# Side-chain swaps in a minibinder against a cupin domain

The target was a cupin type-2 domain-containing protein from Candidatus Firestonebacteria.

Target sequence: MYLKKFKNGILLDRKTSINLELGLVKKKKDQLTALGLHLDEEEVYIVLKGKGRLLLGKKYKNVGPGTVVYVPAGVPHQFKALSNDFEYIYAATWPEELKKKKGSRS

Starting minibinder: GFTKEEREQARQQYLVLKKFAKENGLELKTKEDLKKVIKEFAKNYSKEVEKALMEKVDVIAEFLQ

Predicted complex (target, then binder):
Amino acid sequence: MYLKKFKNGILLDRKTSINLELGLVKKKKDQLTALGLHLDEEEVYIVLKGKGRLLLGKKYKNVGPGTVVYVPAGVPHQFKALSNDFEYIYAATWPEELKKKKGSRS
Amino acid sequence: GFTKEEREQARQQYLVLKKFAKENGLELKTKEDLKKVIKEFAKNYSKEVEKALMEKVDVIAEFLQ
């Protein structure tokens, strides 16, 4: 069993999980995330607090608490915080080389 | 220099651009090649995507042969 309270940064890493990474991101108003672009990683974002603007592919969408975002592999994405309390969780898959190393999961 | 986080982000960006270049018959050996590939890739999305990738061109170029 793995239990962890939210804190800024990586919450679940490759020391614990074969396939998944989770993290919490907090941003102040007008801060941007790096442009995300991942070859084989699908990502899910869950907005917990505040307001943000999502760039996903060609589209922009304003997001708030309770918004769930699915990002397909290979699609560029970026958040801009629109409030000082913008906060979200991400879940992403590991790079292919780590999946190949494990071979299987129980 | 670049941070570990910047290099990891750039490595992931490079892998997508490399696959795109291969699928579209584009060379990807020089920094000038990389700029051309970024422009072609971003045509599928937006000028903002092009700008964001171009701002990282130097760190992405560290992964070229």
């Amino acid at each position: 069993m793995y239990l962890k309270k939210f804190k800024n940064g990586i919450l679940l890493d490759r020391k614990t999980s074969i396939n998944l990474e989770l993290g919490l991101v907090k941003k102040k108003k007008d801060q941007l995330t790096a442009l995300g672009l991942h070859l084989d990683e699908e990502e899910v974002y869950i907005v917990l607090k505040g307001k943000g603007r999502l760039l996903l592919g060609k589209k922009y969408k304003n997001v708030g608490p309770g918004t769930v975002v699915y990002v397909p592999a290979g699609v560029p994405h970026q958040f801009k915080a629109l409030s000082n309390d913008f906060e979200y969780i991400y879940a992403a898959t590991w790079p292919e080389e780590l999946k190949k190393k494990k071979g299987s999961r129980s | 220099g670049f941070t570990k986080e910047e290099r990891e982000q750039a490595r992931q960006q490079y892998l997508v651009l490399k696959k795109f270049a291969k699928e579209n018959g584009l060379e990807l050996k020089t920094k000038e090649d990389l700029k051309k590939v970024i422009k072609e890739f971003a045509k599928n999305y937006s000028k903002e995507v092009e700008k964001a990738l171009m701002e990282k061109v130097d760190v992405i170029a560290e992964f070229l042969q």

Every gain, loss or tie described here, like every structure, was computed rather than measured.

## Helix 1 and the target's Ala34–Leu39 stretch

The first variant carried Q9N, and predicted affinity increased. Binder residue 9, in helix 1, only grazed the target's Ala34 as either Gln or the shorter Asn, so the contacts did not explain the gain. This became the running best.

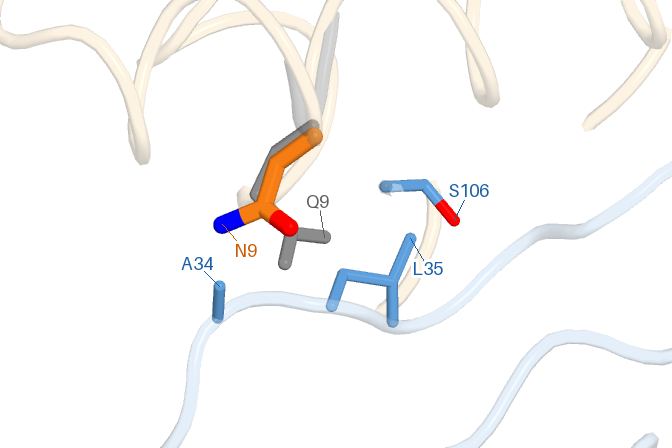
Q9N near the target's Ala34 and Leu35, with the old side chain in gray, the new one in orange and target residues in blue. Only one of the repeated predictions is pictured each time, with dashes for its possible hydrogen bonds; only those that persist from model to model count as bonds in the text.

With V16I, computed binding went down sharply. The binder's Val16 had nestled against the target's Leu37, His38 and Leu39, whereas the Ile variant could not be placed reliably. Ile is only one methylene larger, which suggested a spot with little spare room.

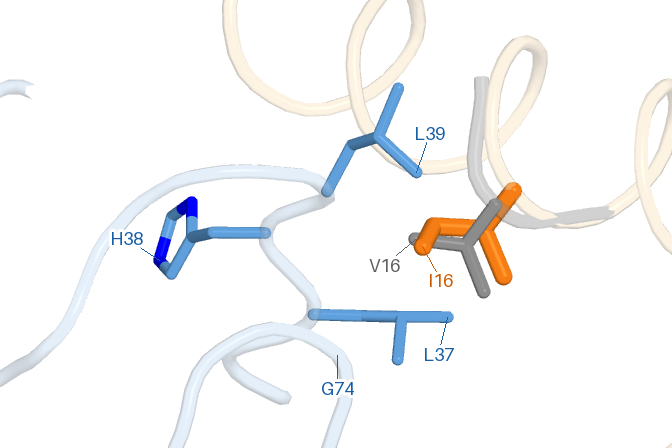
V16I beside the target's Leu37, His38 and Leu39.

E8M, Q12Y and V49I together were disfavored by the calculation. Binder Glu8 had made no lasting contact, Gln12 had rested on the target's His38, and Val49 in helix 3 had touched the target's Pro76. The new binding mode was uncertain, and no single swap could be blamed.

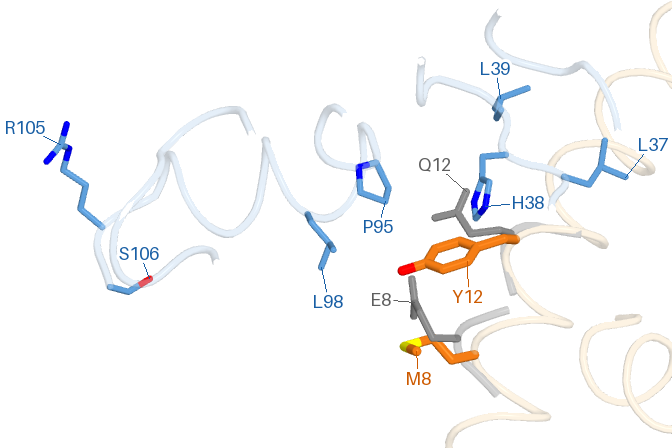
Q12Y and E8M with the target's Leu37, His38, Leu39 and Arg105.

## Helices 2 and 3 and the loop between them

Combining S46M, V49I and A52L increased predicted affinity. In the binder's loop, Ser46 had only brushed the target's Tyr60, but Met lay across Leu55, Lys58 and Tyr60. In helix 3, Ile49 kept the target's Pro76 and added Leu55, while Leu52 met the target's Leu35 as Ala had. Binder Gln13 also gained contact with the target's Leu37.

The price was binder Glu48's salt bridge to the target's Arg53, along with its hydrogen bond and packing with Tyr60. Burying more nonpolar surface probably outweighed those losses, though the credit belonged to the group. All three swaps were carried forward.

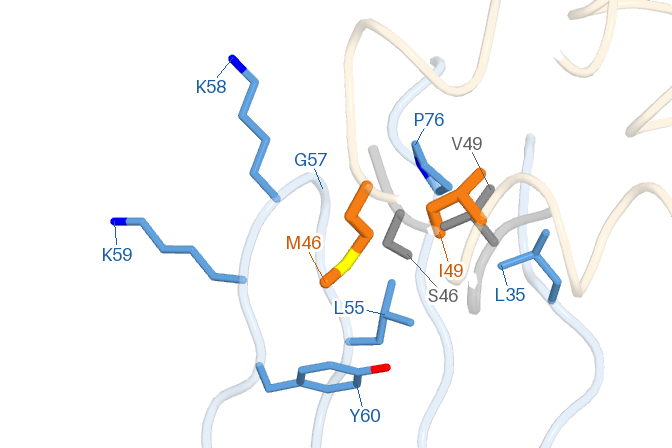
V49I and S46M among the target's Leu55, Lys58, Tyr60 and Pro76.

F41V caused a large decrease in predicted affinity. Phe41, in the binder's helix 2, had leaned on the target's Leu37, and with Val the model found no dependable arrangement. A short, branched side chain probably could not reach as far as the ring.

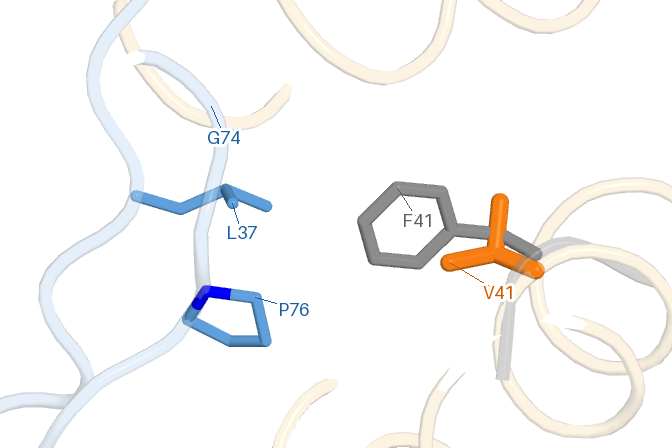
F41V, laid onto the earlier design's pose, near the target's Leu37, Gly74 and Pro76.

## Around the target's His38, and the binder's periphery

Computed binding went up with Q12S. Binder Gln12 had hydrogen-bonded to the target's His38, and Ser kept that bond while adding one to the backbone of Leu37. A small hydroxyl side chain seemed well suited to lying close against this loop, and it has less flexibility to lose on binding. Ser12 joined the running best.

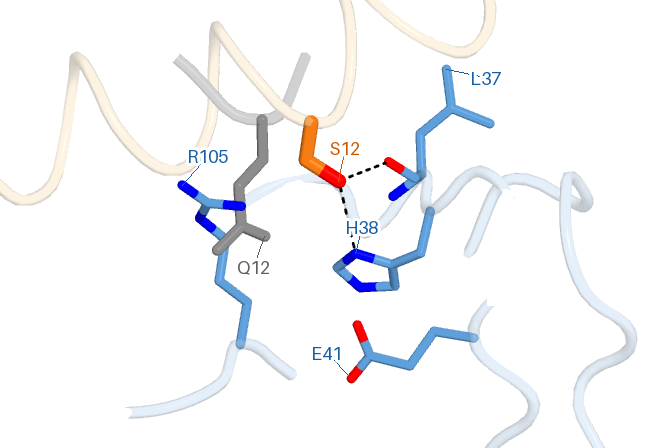
Q12S next to the target's Leu37 and His38.

V16K was strongly disfavored by the calculation. The fit of binder Val16 against the target's Leu37, His38 and Leu39 gave way to an uncertain binding mode. Lys brings a charge to a largely nonpolar patch, but since Ile had also fared badly, excess size was the simpler inference covering both.

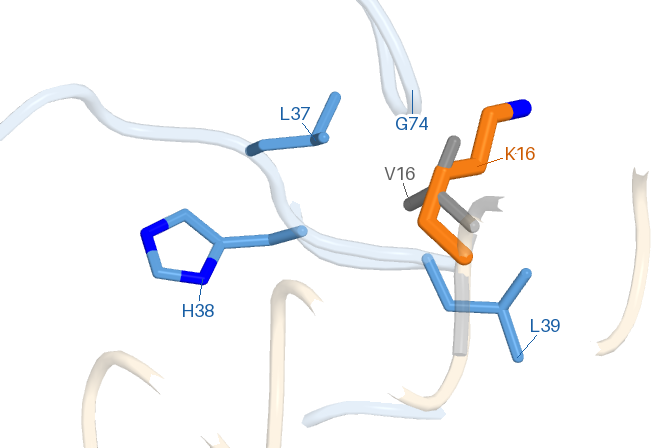
V16K facing the target's Leu37, His38 and Leu39.

K29R left predicted affinity essentially unchanged. Neither residue at this binder loop position engaged the target consistently, and both are positively charged. The running best kept Lys29.

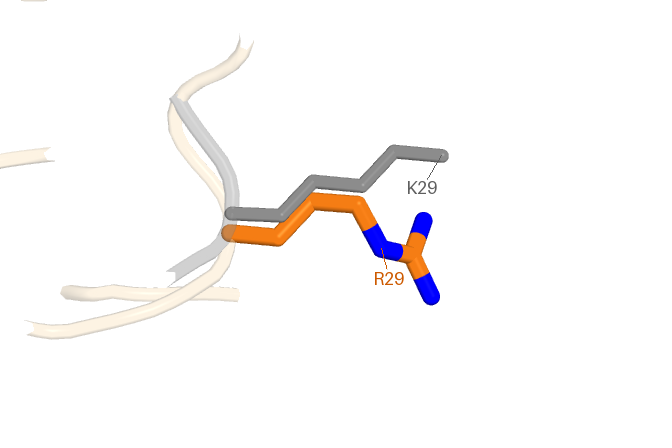
K29R, with no target residue near enough to be drawn.

## The target's Leu55–Tyr60 patch

When E8K, Y45F and E48N were made together, computed binding fell steeply. Binder residue 8 stayed out of contact, and Phe45 in helix 2 lay on the target's Gly57 and Pro76 as Tyr had. Asn48 traded Glu's contact with the target's Leu55 for a hydrogen bond to Tyr60.

Nearby, binder Met46 gained a backbone-to-backbone hydrogen bond with the target's Gly57 and a contact with Lys59, but left Leu55. Binder Leu53 also came off the target's Leu37. The new polar bonds apparently did not repay the lost nonpolar packing, and the variant was dropped.

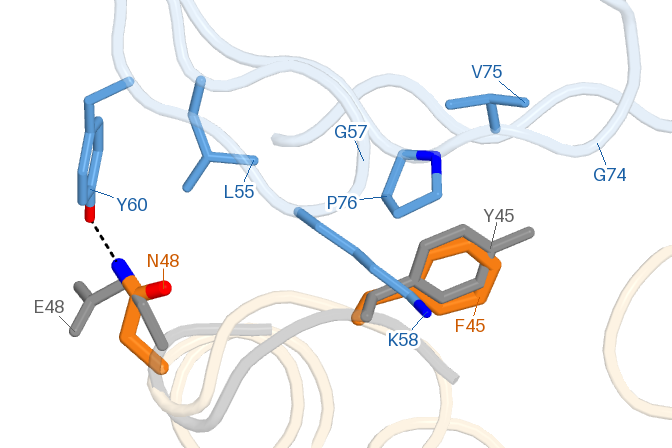
Y45F and E48N with the target's Leu55, Gly57, Tyr60 and Pro76.

The set E8V, L15I and M46R also decreased predicted affinity by a wide margin. Binder Val8 stayed clear of the target, and Ile15 touched the target's Leu39 as Leu had. Arg46 covered the target's Leu55, Lys58 and Tyr60 like Met and added the backbone bond to Gly57, while binder Leu53 again lost the target's Leu37. A positive charge beside the target's Lys58 may have hurt, but the similar contacts left the cause unclear.

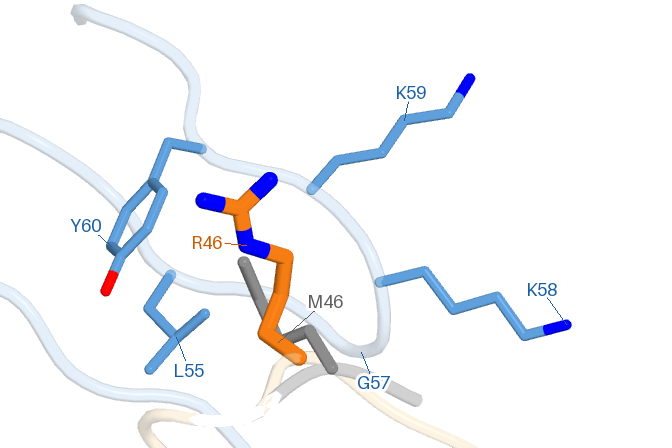
M46R against the target's Leu55, Gly57, Lys58 and Tyr60.

For R11K, Y45I and M46D combined, the calculation was heavily unfavorable. Binder residue 11 had no regular partner as Arg or Lys. Ile45 kept the target's Gly57 but lost Pro76, and Asp46 only skimmed Gly57, Lys58 and Tyr60. Binder Glu48 left the target's Leu55, while Asn44 gained a hydrogen bond from its backbone to the target's Lys58. A short, charged Asp was probably a poor substitute for Met on this surface, though it was not tested alone.

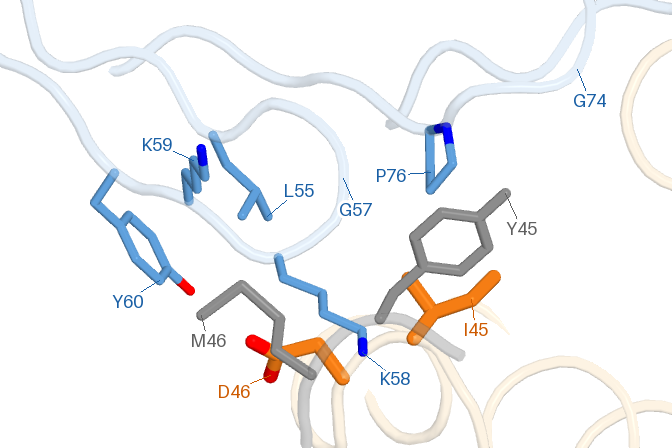
Y45I and M46D near the target's Leu55, Gly57, Lys58, Tyr60 and Pro76.

## Both sides of the interface

S12N, K19Q and F41I jointly lowered predicted affinity. Binder Asn12 bonded to and rested on the target's His38, but lacked Ser's bond to the Leu37 backbone. Gln19 in helix 1 preserved Lys's contact with the target's Leu39, whereas Ile41 no longer held Leu37. Binder Tyr45 gained a hydrogen bond to the target's Gly74 backbone. The weakened grip on Leu37 was a plausible cause, consistent with F41V.

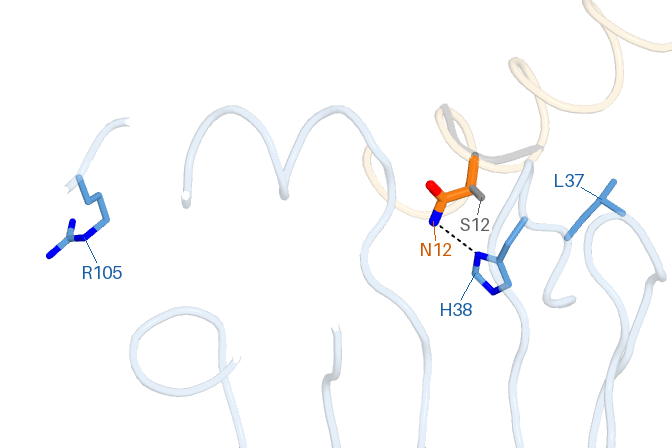
S12N beside the target's Leu37 and His38.

With N9F, E48P and I49H, computed binding went far down. Binder Asn9 had been at the fringe near the target's Ala34, Glu48 had touched Leu55, and Ile49 had bridged Leu55 and Pro76. No trustworthy complex emerged for the variant. Pro could have disturbed helix 3, and His is more polar than Ile, but these effects could not be separated.

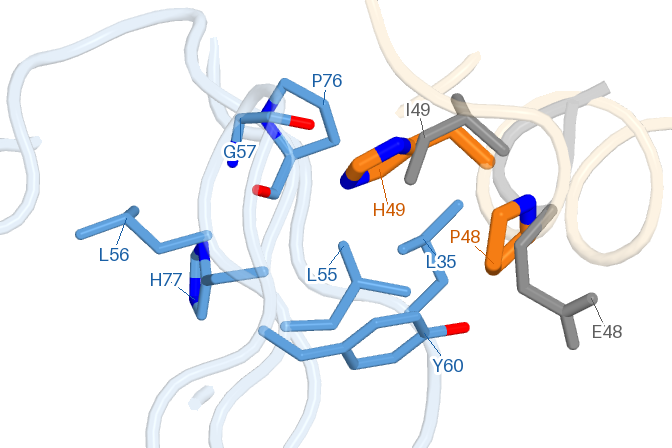
I49H and E48P, laid onto the earlier design's pose, with the target's Leu55, Tyr60 and Pro76.

The trio Q13Y, N44Q and E48D was favored by the calculation. In helix 1, Tyr13 preserved Gln's hydrogen bond to the target's Leu35 backbone and its contact with Leu37, and it also lay against Leu35. Tyr suits such a site because it pairs a broad ring with a hydroxyl.

Binder Gln44, like Asn, hardly reached the target's Lys58. Asp48 gave up the target's Leu55 to bond to and lean on Tyr60. Asn48 had also bonded to Tyr60 in a much poorer variant, so that bond alone was no guarantee. The three swaps entered the running best together, with their individual shares unknown.

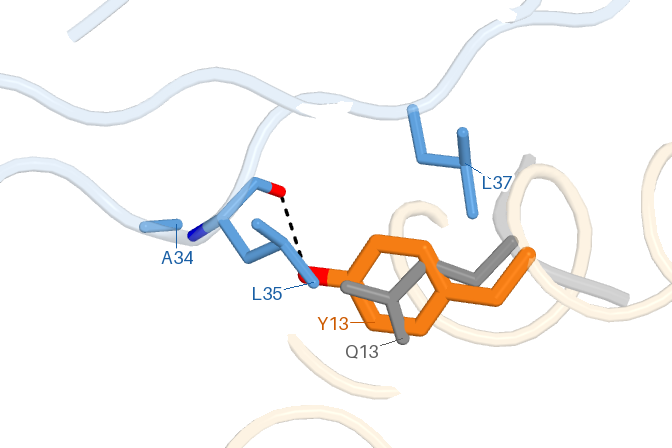
Q13Y alongside the target's Ala34, Leu35 and Leu37.

Y13V, L15Y and F41V together brought a large drop in predicted affinity. Binder Tyr13 had engaged the target's Leu35 and Leu37, Leu15 had met Leu39, and Phe41 had met Leu37. The variant's placement was too uncertain to read new contacts. F41V had already been damaging alone, so this said little about the other two swaps.

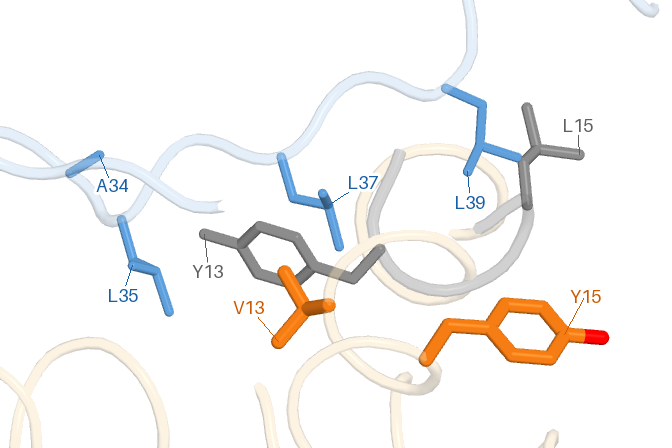
Y13V and L15Y near the target's Leu35, Leu37 and Leu39.

## Binder positions 45 and 46

M46F on its own sent computed binding down sharply. Binder Met46 by then spanned the target's Leu55, Lys58, Lys59 and Tyr60. Phe kept Leu55 and Lys58 and formed the backbone bond with Gly57, but lost Lys59 and Tyr60, and binder Asp48 stopped leaning on Tyr60. Together with the Arg and Asp variants, this suggested that the site preferred a side chain both flexible and uncharged.

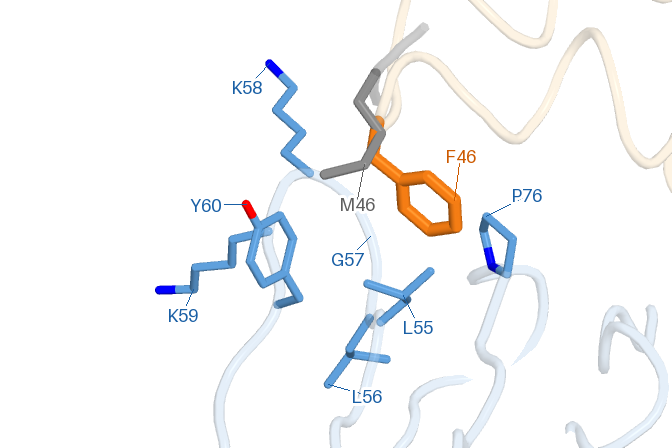
M46F among the target's Leu55, Gly57, Lys58, Lys59 and Tyr60.

Y45I alone greatly decreased predicted affinity. Ile retained binder Tyr45's contacts with the target's Gly57 and Pro76 and even added Lys58, while binder Ser12 lost its bond to the target's His38. The local contacts did not account for the drop. A flat ring may fit over Gly and Pro better, although the Phe45 variant, with its other swaps, had also done badly.

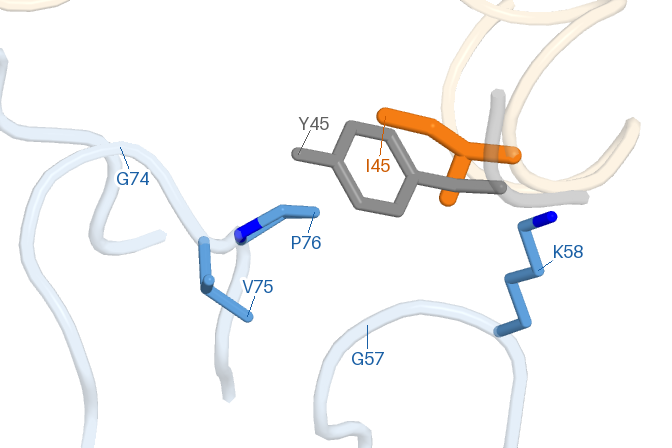
Y45I by the target's Gly57, Lys58 and Pro76.

## What this target wants from a binder

The best design overall carried Q9N, Q12S, Q13Y, N44Q, S46M, E48D, V49I and A52L. Its predicted binding was far better than that of the start, and its interface was modelled with confidence.

Best design: GFTKEERENARSYYLVLKKFAKENGLELKTKEDLKKVIKEFAKQYMKDIEKLLMEKVDVIAEFLQ

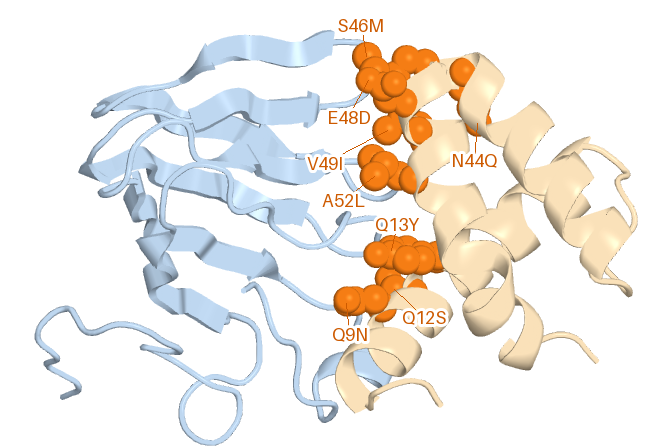
The whole final complex, with the target in pale blue, the binder in pale orange and side chains that differ from the start as orange spheres.

Along the target's Leu35–Leu39 stretch, the predictions favored nonpolar cover with closely placed hydrogen bonds. That meant a compact Val at binder position 16, a large Phe at 41 and a small hydroxyl at 12 to bond with the target's His38 and Leu37 backbone. Binder Tyr13, Leu52 and Leu53 covered the target's Leu35, with Tyr13 and Leu53 also reaching Leu37, while binder Leu15 and Lys19 flanked the target's Leu39.

Across the target's Leu55–Tyr60 patch and Pro76, the calculation favored a flexible, nonpolar Met at binder position 46 and Tyr at 45. Binder Ile49 bridged the target's Leu55 and Pro76, and Asp48 bonded to Tyr60. Tyr13, Asp48, Ile49 and Leu52 were supported only as members of groups.

The predictions argued most clearly against enlarging binder residue 16, shrinking Phe41, replacing Tyr45 with Ile or putting Phe at 46. Charged residues at 46 appeared only in disfavored combinations. Extra hydrogen bonds, including the backbone bond to the target's Gly57, did not rescue variants that lost nonpolar packing.